A binder for this site on late endosomal/lysosomal adaptor and MAPK and MTOR activator 4, from Echinozoa, has to solve a mixed chemical problem. Hydrophobic side chains on helices, strands and loops lie among charged ones, so covering the greasy surface risks burying a charge without a partner.

The target sequence, possibly one domain of the protein, was: MSVPPHNLENVPDQLGYLVLNQEGAVLSSAGDLENDERTARILLNMVRLACKVRISEDKLDFFKRLSVIFDSFLYVATISNHRIYISKRKLMPKDPVQA

The starting nanobody (VHH) was: QVQLQESGGGLVQPGGSLRLSCAASGSILDILESGWYRQTPGNQRELVATITFVPDTDYADSLKGRFTISRENAENTVYLQMNSLKPEDTAIYYCKYIVSYYDDPIEEYWGQGTQVTVSS

Predicted complex (target, then binder):
């Protein structure tokens, strides 16, 4: 069955992925993130901080998708099924600055 | 719907300990945060402790060191271990869960409360 965005194997332009359990143990990794424990810990810490963010007094402000965008790649993190899914994807320049 | 059931409250002497538990049942995909709050008559509910999905705990400053929040990942249950209890800890303790289910809006659920009474 084709799965929703949490199927990391079908993400377009994906450079790597990471699946963590709730304690932050790496359950699966591939591509640029394969066996990269340091990067996994850094990304876990970013997700941990994001889980604490409350923008308003309303406790219902919780992220659905966390995107961290760099010059040539981005990370997308989601929480589903007691796991943290992180995809590293290639970022194509959308607007040439001098165009 | 999610239903929360607190248990473990009761009467205890100063210096004693209690362990509260809060079990969730119903249609839950993920528990994004769980927490404990308490309320005395005439006052607003105040934070006691929270634990987030990637477990990070937070406590009211005056309770740090005496109270510990924890959870059972497989059983949708959160606990509050209360040690060195004082008469001022007397209150109704409420659990709260913040949950998600697929694309549904994130929802907040509260338990009905459990009384903790600390008296000599």

Numbering runs sequentially along each chain, without an antibody scheme. All structures and outcomes here were computed, and none was confirmed by experiment. Each trial modified the incumbent, the best design so far, and was compared with it. Replaced residues always belong to the binder, and the residues they touch to the target.

## Trial 1

L32P/F53Y/D103A/E107D changed all three CDRs. L32 had packed on the target's F62, while F53 lay against Q22, I79, H82, R83 and I84, with a backbone hydrogen bond to Q22. D103 had no steady contact, and E107 grazed L60.

The calculation strongly disfavored the variant, which had no reliable pose. Proline may have distorted CDR1, or the tyrosine hydroxyl may have lacked room.

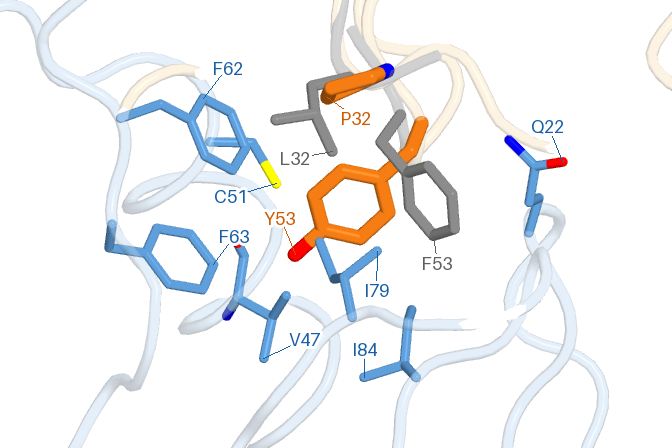
F53Y and L32P are overlaid on the earlier pose near target Q22, F62, I79 and I84, with old side chains gray, new ones orange and target residues blue. Only one of the repeated predictions is pictured each time, with dashes for its possible hydrogen bonds; the text follows the consensus of the predictions, so the two can differ.

## Trial 2

I106Y/E107K/E108L altered CDR3, where I106 had rested on the target's F62 and K64 and both glutamates had brushed L60.

The modelled interaction got stronger, and this became the incumbent. Y106 added packing on L60 and a hydrogen bond to the F63 backbone, L108 packed on K59 and L60, and K107 stayed peripheral. The binder's Y37 and K96 engaged E57, although D56 lost its salt bridge to K52 and D104 its backbone bond to K64. Better coverage of L60 and less negative charge near an acidic loop plausibly helped.

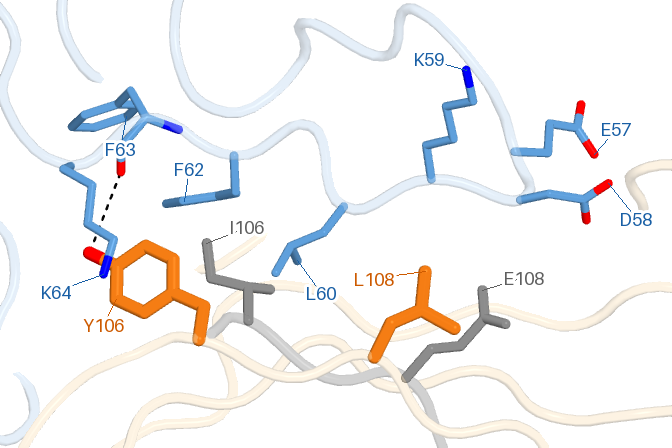
I106Y and E108L are shown beside target K59, L60, F62, F63 and K64.

## Trial 3

D30L/L108F came next. D30 had packed on the target's S80 and N81 and hydrogen-bonded to the backbone of N81 and H82; L108 had covered K59 and L60.

The pair was predicted to be strongly deleterious, and no trustworthy pose emerged. Leucine cannot reproduce aspartate's side-chain hydrogen bonds, though the bulkier F108 may also have contributed.

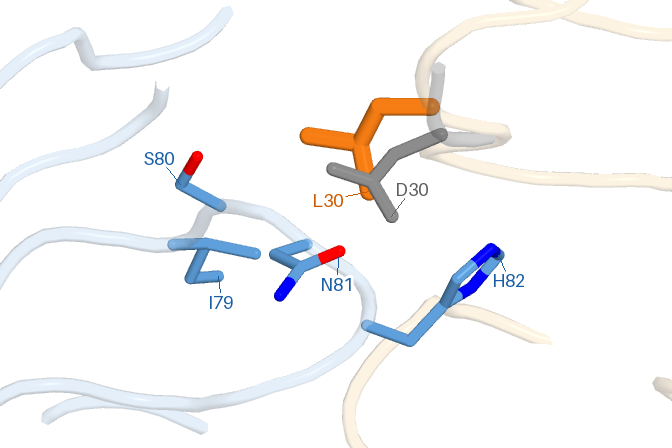
D30L is shown with target S80, N81 and H82.

## Trial 4

In E33N/Y106P/L108E, E33 had only skimmed the target's C51 and R54, whereas Y106 and L108 had together spanned K59, L60, F62, F63 and K64.

The modelled interaction became much weaker, with no dependable placement. Removing the ring and returning a charge beside L60 probably undid the CDR3 packing.

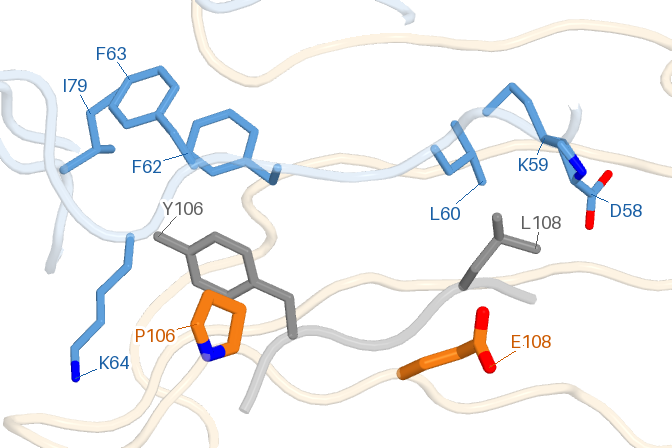
Y106P and L108E are shown near target K59, L60, F62 and K64.

## Trial 5

L32A/Y106W changed two residues that had shared the target's F62, with Y106 also touching L60, F63 and K64.

The calculation disfavored it. A32 still met F62, and the binder's L29 and D30 gained hydrogen bonds to H82. W106 kept L60 and F62 and reached I79, but lost K64 and the bond to F63. That loss, or alanine's smaller surface, could explain the decline.

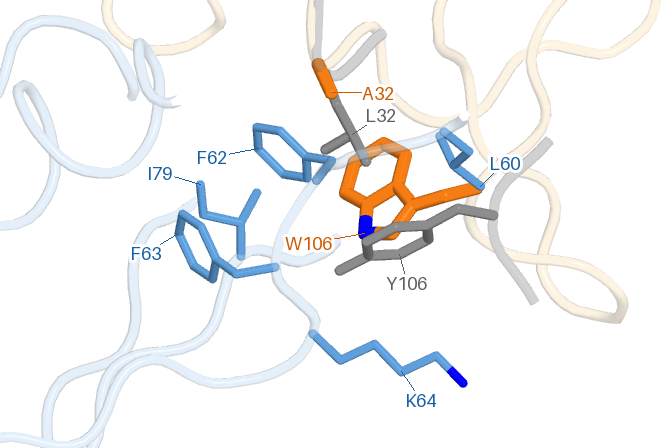
Y106W and L32A are shown around target L60, F62, F63 and I79.

## Trial 6

T52D/F53T altered CDR2, where T52 had packed on the target's C51 and F53 had sat between Q22 and the I79 to I84 segment.

A large deleterious effect was predicted, and the pose was uncertain. Threonine would fill little of the ring's space, and aspartate would put a charge against a largely nonpolar cysteine.

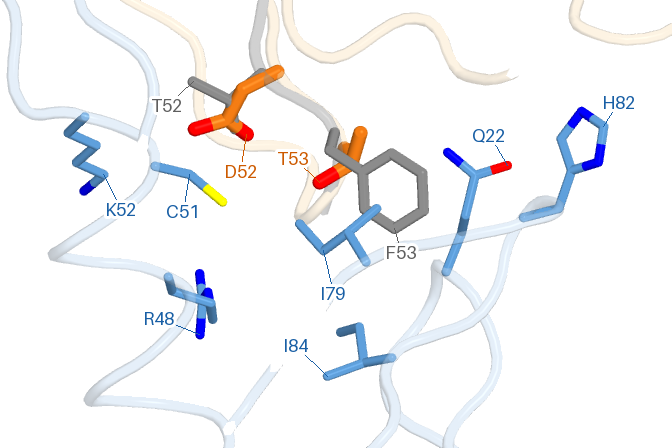
F53T and T52D are overlaid on the earlier pose near target Q22, C51, I79 and I84.

## Trial 7

L32Y/Y106W revisited L32, which had touched the target's F62, and Y106, which had covered L60, F62 and K64 and bonded to F63.

This version was heavily disfavored by the calculation. Y32 packed on C51, F62, F63 and I79 and bonded to the C51 backbone, while W106 touched F62, K64 and I79. The binder's D56 switched its salt bridge from R48 to K52, and Y37 and K96 lost E57. Only position 32 differed from trial 5, so tyrosine suited it less than alanine alongside W106, perhaps because its bulk shifted the binder.

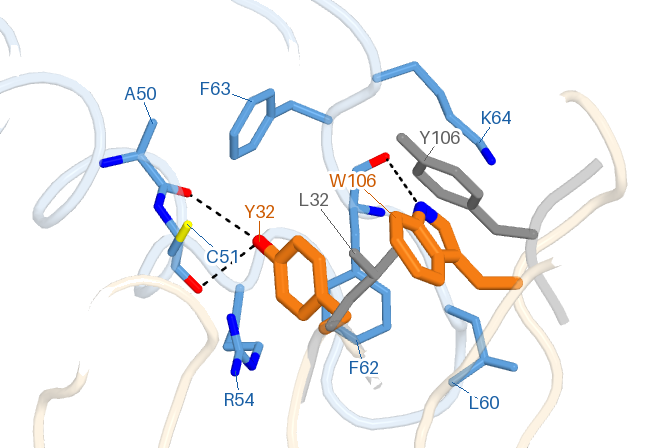
Y106W and L32Y are shown with target C51, F62, F63 and K64.

## Trial 8

L29F/L32V/T50Y/F53W acted on CDR1 and CDR2. L29 had packed on the target's N81, L32 on F62 and F53 around I79 and I84; T50 had grazed R54.

The modelled interaction weakened sharply, and the binder could not be placed with confidence. Three enlarged side chains may have overcrowded the interface.

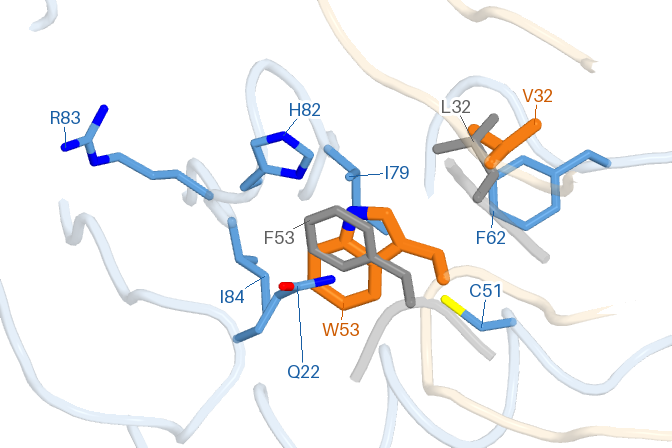
F53W and L32V are shown near target Q22, F62, I79 and I84.

## Trial 9

L29N/L108I replaced two leucines, which had rested on the target's N81 and on K59 and L60, respectively.

The replacements were predicted to be deleterious. N29 merely brushed H82, and I108 kept only L60. Y106 gained packing on F63, but the binder's Y37 and K96 let go of E57. Isoleucine branches closer to the backbone and may have fitted this loop less well.

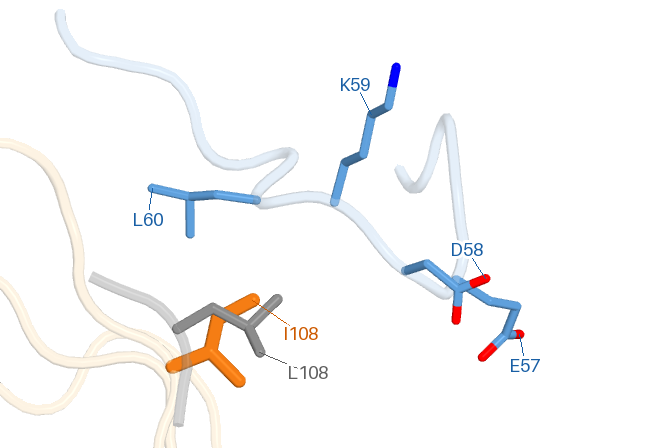
L108I is shown beside target E57, K59 and L60.

## Trial 10

L29F/Y106F/L108F put phenylalanine at three positions. L29 had touched the target's N81, Y106 the L60 to K64 stretch, and L108 both K59 and L60.

The modelled interaction got much weaker. F29 hardly reached H82, F106 packed on F62, F63 and K64 without the hydrogen bond, and F108 met D58 and L60. The binder also lost its E57 contacts and the packing of I98 on L60, suggesting that hydrophobicity alone was no substitute for fit.

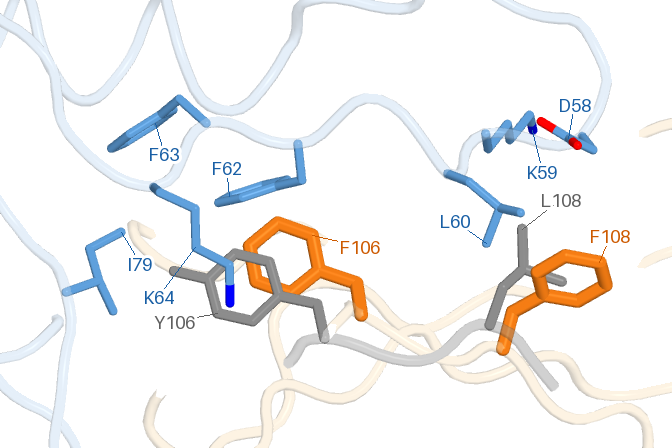
Y106F and L108F are shown with target D58, L60, F62, F63 and K64.

## Trial 11

D58T/Y106K replaced the binder's D58, marginally in contact with the target's R54, and Y106, which had lain on L60, F62 and K64 and bonded to F63.

The calculation disfavored the pair. T58 made no consistent contact, and K106 retained only L60 and F62. Lysine probably offered less packing than a ring, and its charge may have been unwelcome near K64.

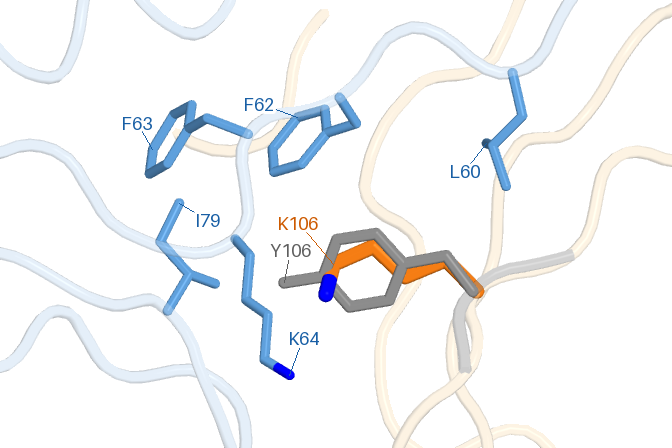
Y106K is shown near target L60, F62 and K64.

## Trial 12

Before V54Y/P55H/P105D, V54 had packed on the target's L44, R48 and I84, while the prolines had brushed Q22 and K64, respectively.

The predicted effect was deleterious. Y54 kept valine's partners and added Q22 and a hydrogen bond to the N21 backbone; H55 and D105 had no stable contacts. The binder's D103 and D104 gained bonds to S80 and K64, while F53 lost R83. These contacts do not readily explain the outcome.

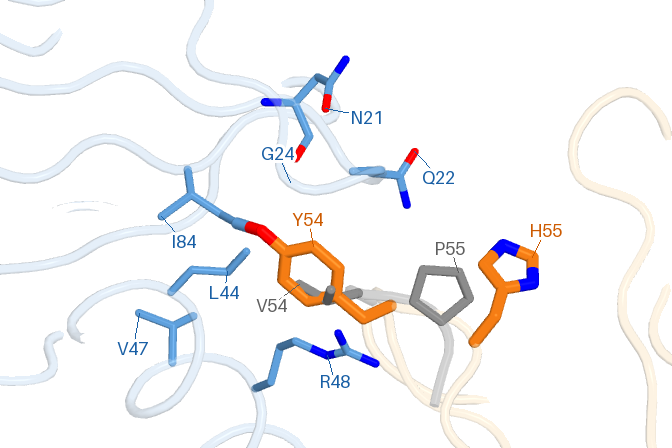
V54Y and P55H are shown among target N21, Q22, L44, R48 and I84.

## Trial 13

T52S/P105S changed T52, which had packed on the target's C51, and P105, which had grazed K64.

The calculation favored the variant, making it the incumbent. Both serines touched those partners only lightly. The binder's D104 regained its backbone bond to K64, while D56 stopped packing on K52. Removing proline may have let CDR3 settle, though neither replacement was tested alone.

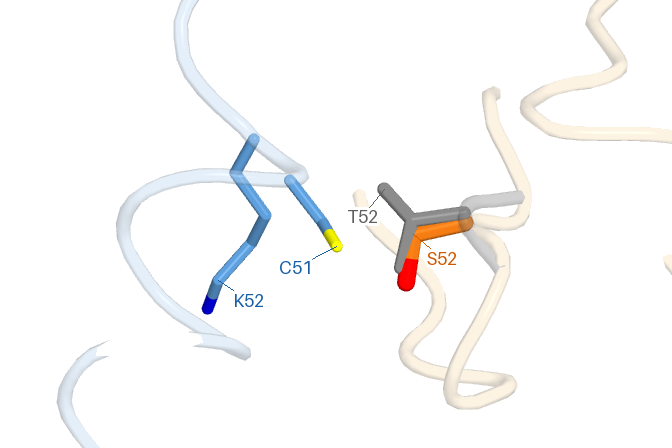
T52S is shown beside target C51 and K52.

## Trial 14

In L29R/I31L/E33D/Y101G, L29 had packed on the target's N81 and E33 on R54. I31 had skimmed Q22, and Y101 had no lasting contact.

The set was predicted to be beneficial and was carried forward. R29 covered S80 and N81, and D33 formed a salt bridge with R54 and packed on F62; L31 and G101 changed little in contact. The binder's S52 and D56 packed on C51 and K52, while its D58 lost a salt bridge to R54. The shorter acid may have positioned its charge better, but the credit cannot be divided.

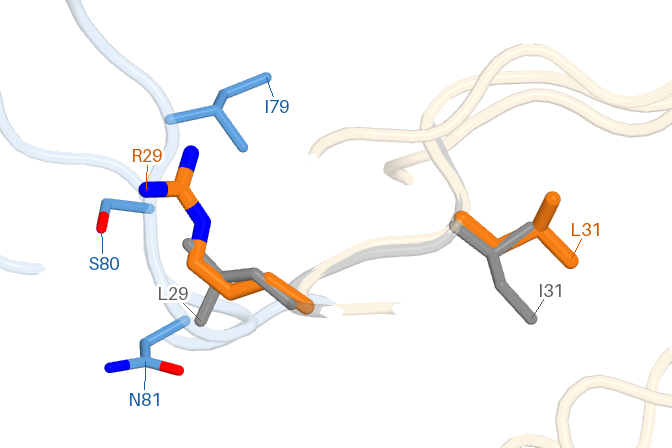
L29R and I31L are shown near target I79, S80 and N81.

## Trial 15

D30K/D33Y/S52P replaced D30, bonded to the target's N81 and H82 backbone, D33, paired with R54, and S52, resting on C51.

The calculation strongly disfavored it and gave no credible pose. Losing both carboxylates likely removed two polar anchors, and proline may have strained CDR2.

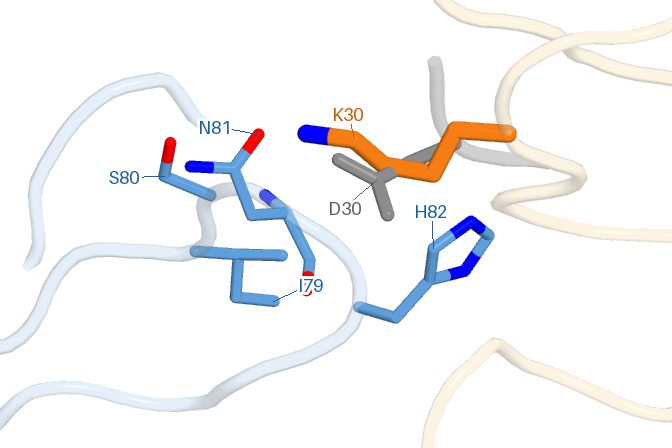
D30K is shown with target S80, N81 and H82.

## Trial 16

D30G/D56V/D58Y removed three binder aspartates. D30 had bonded to the target's N81 and H82, D56 had paired with R48 and packed on K52, and D58 had brushed K52 and R54.

The modelled interaction was far weaker. G30 scarcely touched its loop, V56 packed on R48, C51 and K52, and Y58 on R54. The binder's V54 gained a backbone bond to R48, but Y37 and F53 lost hydrogen bonds to E57 and Q22. New packing apparently could not repay the lost polar interactions.

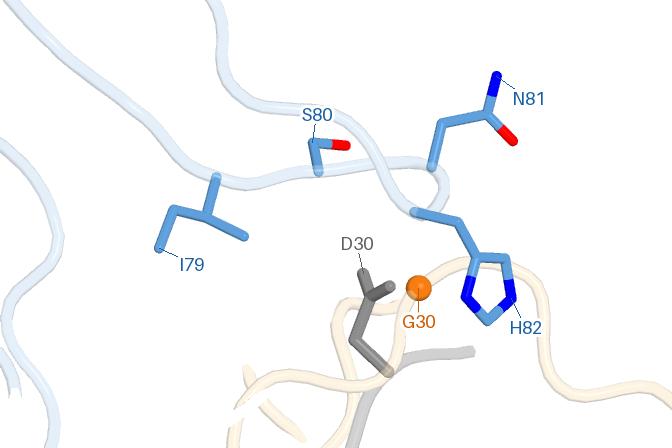
D30G is shown near target S80, N81 and H82.

## What the predictions favor

The best design came from trial 14 and retained the replacements of trials 2 and 13. Its modelled interaction was much stronger than the starting one, with a confidently predicted interface.

Its sequence was: QVQLQESGGGLVQPGGSLRLSCAASGSIRDLLDSGWYRQTPGNQRELVATISFVPDTDYADSLKGRFTISRENAENTVYLQMNSLKPEDTAIYYCKYIVSGYDDSYKLYWGQGTQVTVSS

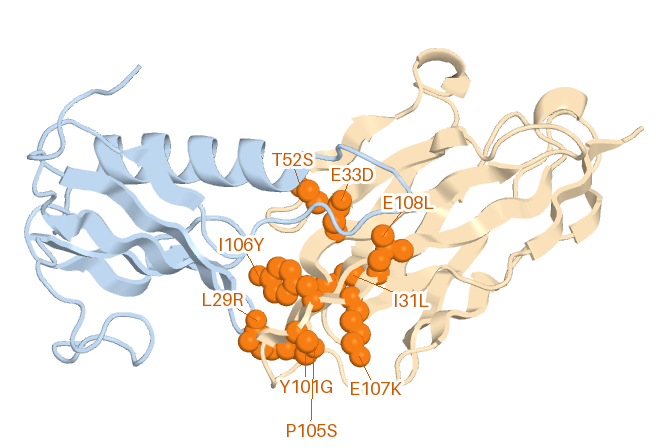
The final complex is shown with the target pale blue, the binder pale orange and side chains that differ from the start as orange spheres.

Because replacements came in groups, these preferences are inferences. The predictions favor fitted hydrophobic packing: binder F53 against target I79 and I84, V54 on L44, L32 on F62, and I98 and L108 on L60. Position 106 appears to want tyrosine, which combines packing on L60, F62 and K64 with a bond to the F63 backbone.

Around that core, they favor aspartates at binder positions 30, 33 and 56, facing the target's N81/H82 backbone, R54 and R48. Binder Y37 and K96 hold target E57, R29 covers S80 and N81, and small serines are accommodated at 52 and 105. The predictions argue against removing those aspartates, changing F53, adding bulk at 32 or 108, and placing proline at 32, 52 or 106.